Side-chain replacements in a minibinder against a Weeksellaceae KTSC domain-containing protein

The starting design is a 74-residue minibinder that lays its first strand and second helix against a KTSC domain-containing protein from Weeksellaceae.

Target sequence: MLNAQEIKLNDFKLIAYDIEAKNVSILSYSTLDKNGKLNVYLKRHKDTVFYSYQLTNEEVEKVNQLSFGKLQDFVVRKKLDKSTYYAGNRNYINFKVKNNNEKLCFIPPFMSSSFNDIIDLLKEKVYKQDDSARISEFEINFDQIKNDIQKQNEIDNYLPEKSLPPIRK

Starting design: MKIKFKNFNKKAKEVKKKHPEIKDPIHAMEKAVDDSLKELNEGYLVTFKENKITAKSDKEELIFELRKGGYKLV

Modelled complex:
Amino acid sequence: MLNAQEIKLNDFKLIAYDIEAKNVSILSYSTLDKNGKLNVYLKRHKDTVFYSYQLTNEEVEKVNQLSFGKLQDFVVRKKLDKSTYYAGNRNYINFKVKNNNEKLCFIPPFMSSSFNDIIDLLKEKVYKQDDSARISEFEINFDQIKNDIQKQNEIDNYLPEKSLPPIRK
Amino acid sequence: MKIKFKNFNKKAKEVKKKHPEIKDPIHAMEKAVDDSLKELNEGYLVTFKENKITAKSDKEELIFELRKGGYKLV
Repeated sequence: MLNAQEIKLNDFKLIAYDIEAKNVSILSYSTLDKNGKLNVYLKRHKDTVFYSYQLTNEEVEKVNQLSFGKLQDFVVRKKLDKSTYYAGNRNYINFKVKNNNEKLCFIPPFMSSSFNDIIDLLKEKVYKQDDSARISEFEINFDQIKNDIQKQNEIDNYLPEKSLPPIRK
Repeated sequence: MKIKFKNFNKKAKEVKKKHPEIKDPIHAMEKAVDDSLKELNEGYLVTFKENKITAKSDKEELIFELRKGGYKLV
């Protein structure tokens, strides 16, 4: 009768990272399984913590909207205005839909509002730090994911530099 | 909520220890503001105009003014 709400995105990853001279640092790592279970690794200043959250059917439906098109279709700008720079982390998203493997390095100011609404739903859970949702650690292949991000960061080469604010004159 | 945006003179000194290539004390203080914004995990578009730093995200706009004690959130 009613279909169970399943995530239509396979092997879903959402990662916040920092990059300096090609060295990638993972700040958060999230996976989402078919049942809408979001598993989170969060790097904090002094420690790392792991959480698990169950998405509601409504939240699953919202995340599934990412399958409606290619990730590049959600990119609405690739250039900052003159005199501005970006202060924040970069993000990497990866999932498979049917036979397509979608990958993107992004920053929120370059993305559509509909994309950002979906990502904000997930990021709210990532940074919630709900003690009742804490779980034991799970394995992350950091070397593989850093390599994947490094490669995709070279493809999405329009993202602004992040090392220092520009020198003013 | 805004406590992370205090003591930028002190934070700039820490920045200069980590980044000795930064010679300009104003540039070190701008880096300190950038570091504090990154701690929020929000992501900001930042504009410099004279003695002001404007940081804008989806959710808020933060304005910092350069005063005697360094940049202050207004």

Binder strand 1 pairs with a target strand through backbone hydrogen bonds, Y44 to target A87 and V46 to target Y85. Helix 2 rests against the proline-rich target loop running from K162 to R168, and binder loop residues N41 and D58 lie near target Y127 and D120, respectively.

Every structure here, and every gain, loss or unchanged result, is a computational estimate rather than a measurement. Each mutant is built on the best design so far and compared with it, and all replacements are in the binder.

1. K38Q changes a helix 2 lysine that lies against target A87 and the similarly charged target K162. Predicted affinity holds about level, and the lysine stays. The glutamine contacts target G88 and hydrogen bonds to its backbone, but trading a possible repulsion for this bond apparently brings little net gain.

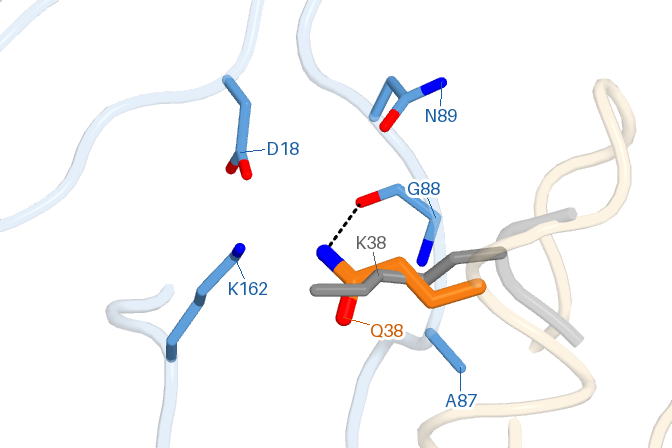
K38Q near target A87, G88 and K162, with the old side chain in gray, the new one in orange and target residues in blue. Each close-up shows one of several predicted models, with close polar atoms joined by dashes; the text follows the consensus of the predictions, so the two can differ.

2. E30I + T54I replaces a helix 2 glutamate that forms a salt bridge with target R168, and a strand 2 threonine with no lasting target contact. The mutant ranks higher and becomes the best design so far. I30 sits against target P165, so a nonpolar contact with the proline ring may be worth more than the salt bridge. I54 stays off the target but could favor the strand conformation, and the two effects cannot be separated.

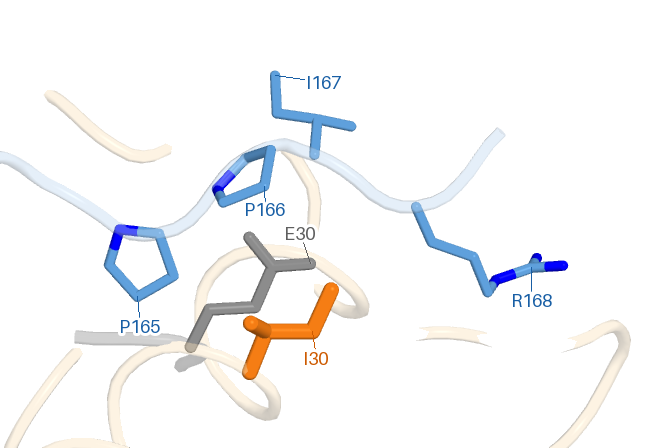
E30I beside target P165, P166, I167 and R168.

3. In D34L + Y44P, the helix 2 aspartate being replaced touches target Y85 and P165, while the strand 1 tyrosine pairs with the backbone of target A87. Predicted affinity decreases sharply, and neither replacement is kept. No reliable binding arrangement emerges. Proline is the likelier cause, since it lacks a backbone NH and fits poorly in paired strands, though L34 may contribute.

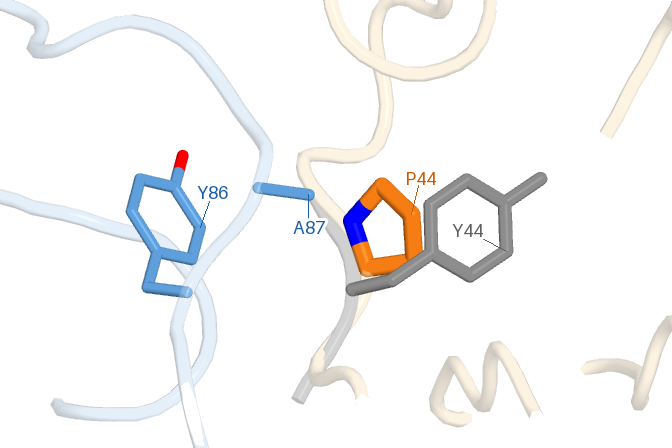
Y44P next to target Y86 and A87.

4. M29Q alters a helix 2 methionine that has no regular partner on the target. The replacement is computed to be favorable and is carried forward. The glutamine has no such partner either, so the contacts do not explain the gain.

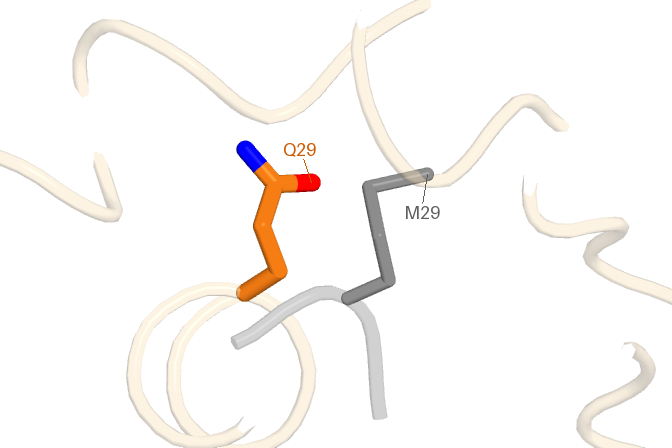
M29Q, with no target residue near enough to be drawn.

5. L37V + V46Y shortens a helix 2 leucine resting on target A87 and enlarges the strand 1 valine that lies against target Y85 and pairs with its backbone. The mutant is far inferior by the score and is dropped. It cannot be placed on the target with confidence. A tyrosine may be too bulky for the strand junction, or the shorter valine may leave a gap over target A87.

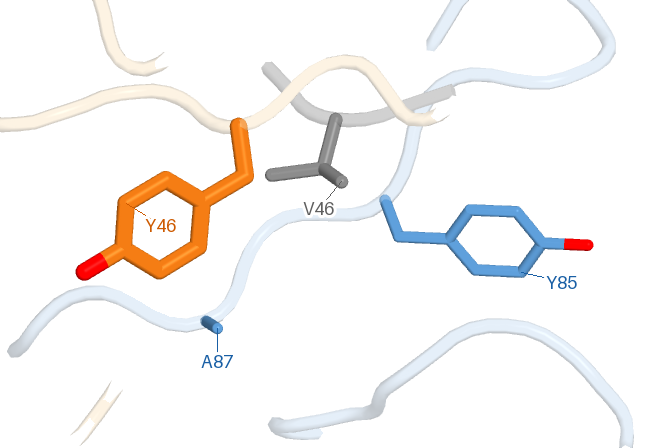
V46Y alongside target Y85 and A87.

6. Y44F + D58H removes the hydroxyl from the residue paired with target A87 and replaces a loop aspartate close to another acid, target D120. The pair is predicted to boost binding, giving a new best design so far. F44 keeps the backbone bond, while H58 contacts target P108, N116 and D120 and hydrogen bonds to the last of these. Turning a repulsion into a hydrogen bond is a plausible reason, although this mutant alone cannot divide the credit.

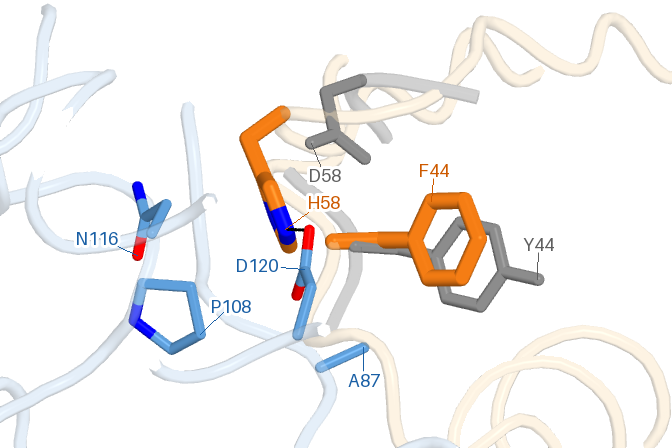
D58H and Y44F with target A87, P108, N116 and D120.

7. F44N + H58R changes the same positions, where phenylalanine pairs with target A87 and histidine meets target P108, N116 and D120. It ranks much lower and is set aside. The binder shifts: N44 retains the backbone bond, but R58 lies against target Y127 and binder D34 loses its hold on target Y85. Asparagine may support the strand poorly, and arginine may not fit the histidine's site despite a charge that complements target D120.

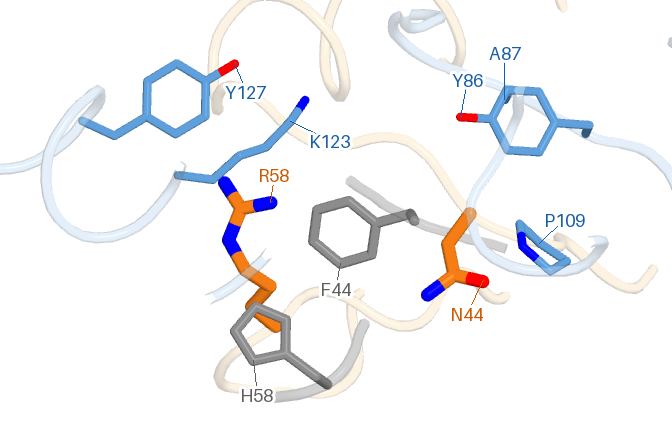
H58R and F44N, with the old binder laid onto the new pose, near target Y86, A87, P109 and Y127.

8. H27G + L66Q removes a helix 2 side chain that touches target I167 and replaces a strand 3 leucine that only grazes target R168. The ranking is essentially unchanged, so neither is adopted. G27 has little contact with target I167, and Q66 has no persistent partner. Binder I22 now reaches target I167, which may compensate.

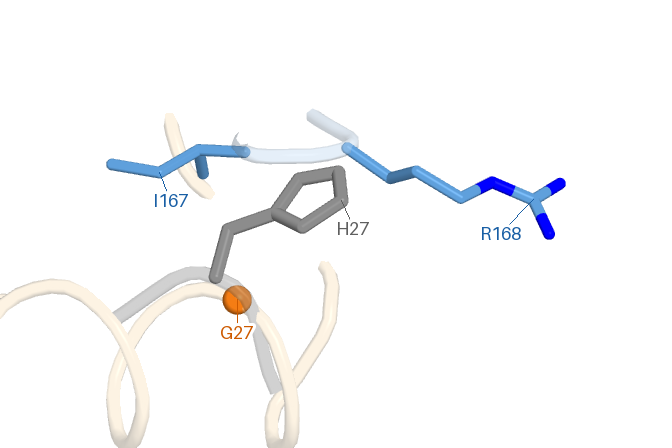
H27G close to target I167 and R168.

9. F44V + L45N alters neighbors in strand 1, one paired with target A87 and the other nestled among target T84, Y86 and P109. The combination is computed to be strongly unfavorable and is not kept. N45 hydrogen bonds to target Y86, but V44 disengages and binder V46 takes over the pairing with target A87. This suggests that the strand slips out of register without its aromatic residue, its nonpolar anchor or both.

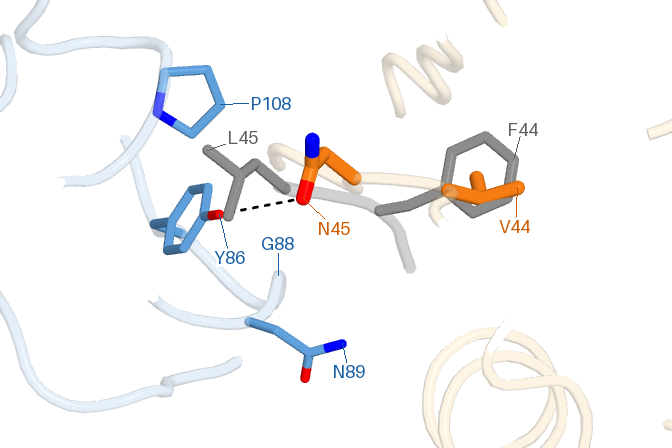
L45N and F44V, with the old binder superimposed on the new pose, near target Y86, G88, N89 and P108.

10. T47F + H58D replaces the strand 1 threonine hydrogen bonded to target T84 and the histidine bonded to target D120. Predicted affinity decreases, and the best design so far stands. F47 touches target T84 without the bond, D58 again puts like charges together, and binder L45 loses target T84 and Y86. Either lost hydrogen bond could matter, as could the repulsion.

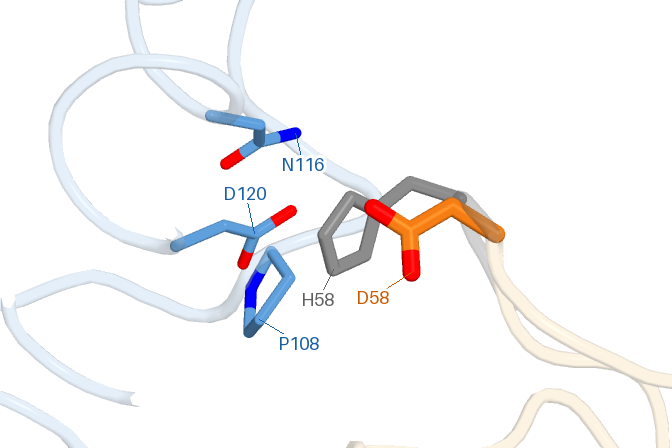
H58D facing target P108, N116 and D120.

11. E50W puts a large aromatic residue in place of a loop glutamate that just brushes target R168. The computed effect is neutral, and E50 remains. The tryptophan finds no stable contact, so this position probably lies too far out for added bulk to help.

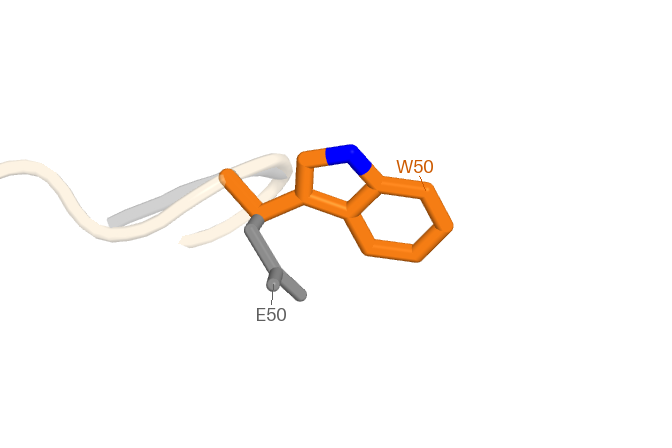
E50W, with no target residue within drawing range.

12. D34E lengthens the aspartate that now hydrogen bonds to target Y85 and lies against both it and target P165. The mutant ranks about level and is not carried forward. E34 only skims target Y86, A87 and S163 through P165, while binder F48 picks up target P165. The hydrogen bond to target Y85 therefore looks dispensable.

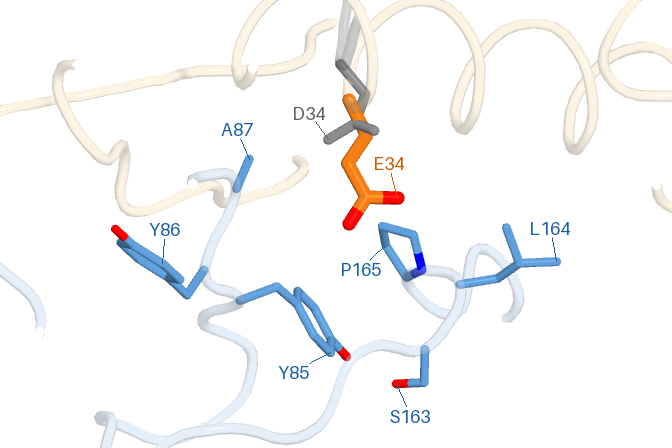
D34E between target Y85 to A87 and S163 to P165.

13. K31S trims a helix 2 lysine that leans on target P165. Predicted binding hardly moves, and the lysine is retained. Serine makes no consistent contact, which implies that the original one contributes little.

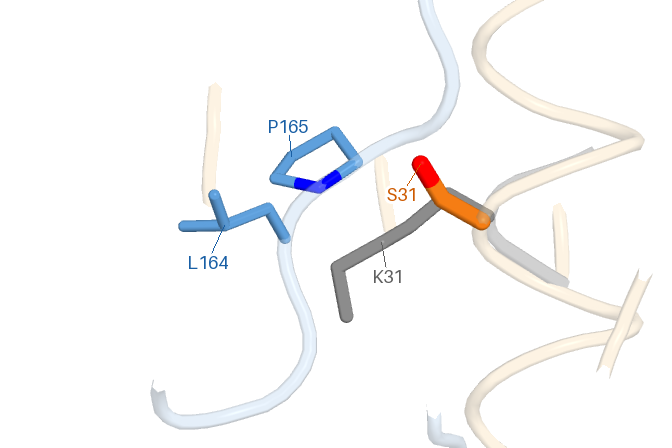
K31S near target L164 and P165.

14. K59Y replaces a loop lysine in marginal contact with target D120. It is predicted to diminish binding greatly and is discarded. Y59 lies against target D120 and hydrogen bonds to it, but binder H58 loses target P108, L45 loses target T84, and I30 loses target R168. The ring may disturb how the neighboring histidine sits, yet similar losses accompany the neutral D34E, so the contacts do not account for the size of the drop.

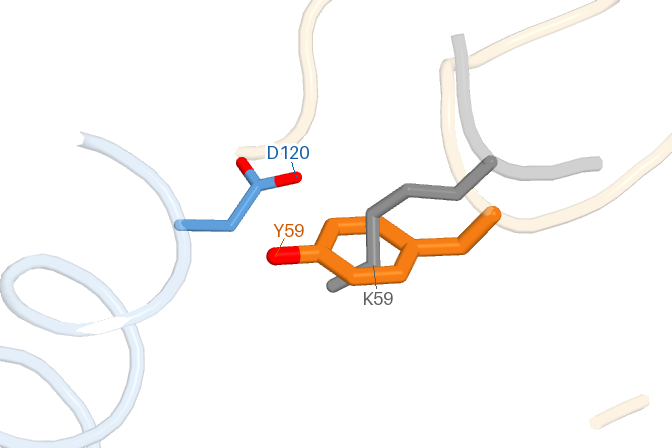
K59Y beside target D120.

15. I26F + H58D changes a helix 2 isoleucine at the fringe of target R168, along with the histidine on target P108, N116 and D120. The mutant is inferior by the score, and both replacements are left behind. F26 does not engage the target. D58 hydrogen bonds to target N116, which probably fails to offset its negative charge beside target D120.

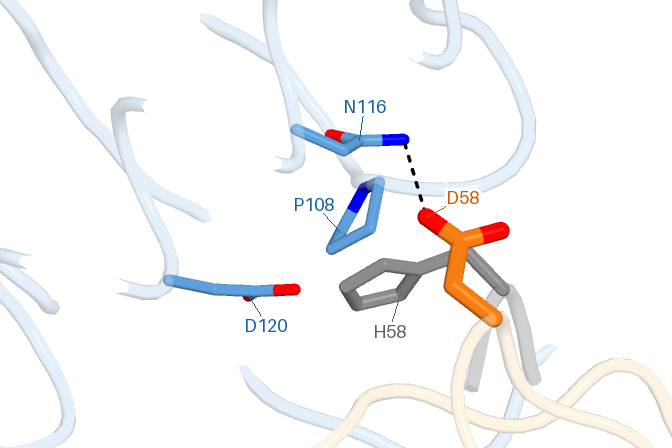
H58D with target P108, N116 and D120 around it.

16. H27A + H58D replaces two histidines, one on target I167 and one bonded to target D120. This mutant ranks lower, so both histidines stay. A27 makes only glancing contact with target P166 through R168, and D58 again faces a like charge. Position 27 tolerates glycine in mutant 8, and H58D recurs in mutants 10 and 15, making the aspartate the likely cause.

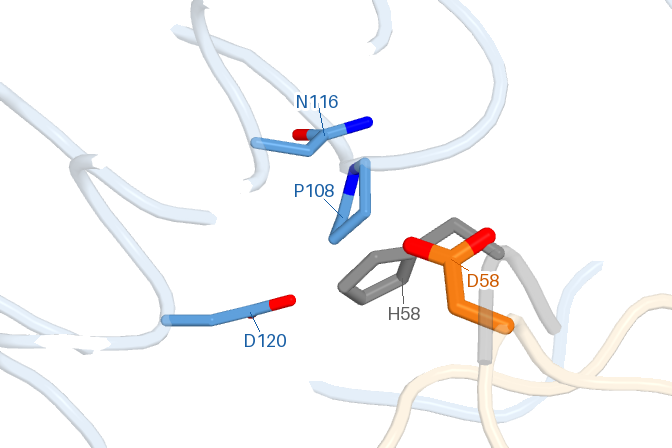
H58D in the vicinity of target P108, N116 and D120.

17. D34W introduces a bulky ring where aspartate bonds to target Y85 and touches target P165. Predicted affinity is about the same, and D34 is kept. W34 spreads across target Y85 to A87 and S163 to P165, hydrogen bonding to the S163 backbone, and binder K38 gains a salt bridge with target D18. However, binder L45 and V46 lose packing against target Y86 and Y85, respectively, so gains and losses may cancel.

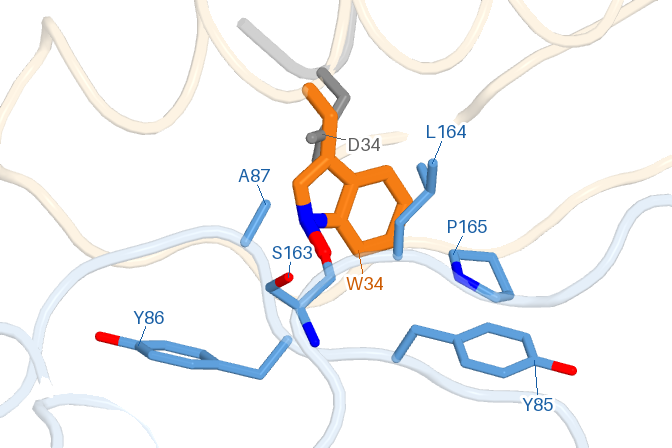
D34W amid target Y85 to A87 and S163 to P165.

18. D34E + N41L replaces the aspartate on target Y85 and P165 and the loop asparagine resting on target Y127. The pair is computed to be unfavorable and is not adopted. E34 touches target L164, and L41 still meets target Y127. Because D34E alone is neutral, N41L or the combination is the probable cause. Asparagine may suit the loop's backbone shape better than leucine does.

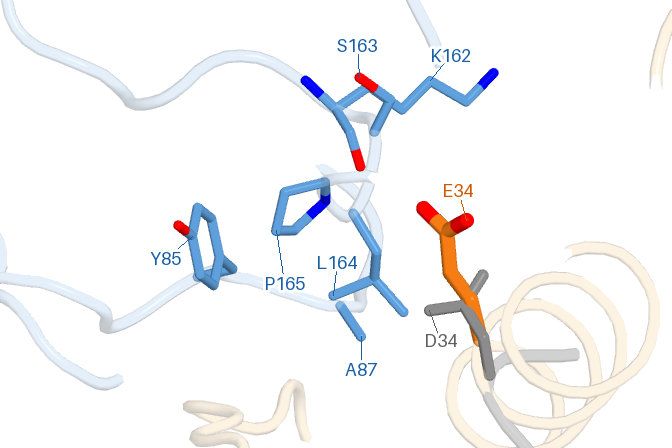
D34E near target Y85, A87, K162, L164 and P165.

The best design overall is mutant 6, which carries M29Q + E30I + Y44F + T54I + D58H. It ranks far higher than the start, and its interface is predicted with confidence.

Final design: MKIKFKNFNKKAKEVKKKHPEIKDPIHAQIKAVDDSLKELNEGFLVTFKENKIIAKSHKEELIFELRKGGYKLV

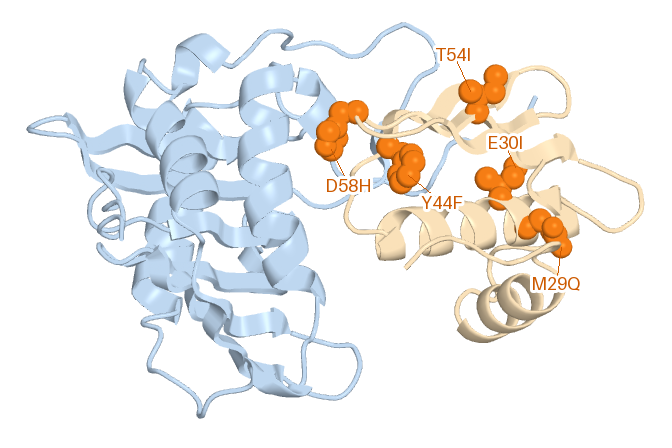
The whole final complex, with the target in pale blue, the binder in pale orange and the side chains that differ from the start as orange spheres.

For this target, the predictions favor an intact strand pairing, with binder positions 44 and 46 bonded to the backbone of target A87 and Y85. The preferred strand has an aromatic residue at 44, leucine at 45 against target Y86 and P109, and a compact valine at 46. T47 adds a hydrogen bond to target T84, and F48 contacts target Y85 and P166. Mutants with proline, asparagine or valine at 44, asparagine at 45 or tyrosine at 46 all rank far lower, though each carries two replacements.

Near target D120, the predictions favor histidine at binder position 58, where it can both pack and hydrogen bond. They argue against aspartate there and tyrosine at 59, and arginine at 58 shows no sign of being a substitute. On helix 2, the higher-ranked designs have nonpolar I30 against target P165 and L37 against target A87, followed by asparagine in the loop at 41, although none of these is tested alone. Glutamine at 29 is favored without any lasting target contact.

Binder positions 27, 31, 34, 38 and 50 each accept at least one replacement with little computed effect. Extra contacts at 34 and 38 do not raise predicted affinity, so the modelled priorities are to preserve the strand pairing and keep negative charge away from target D120.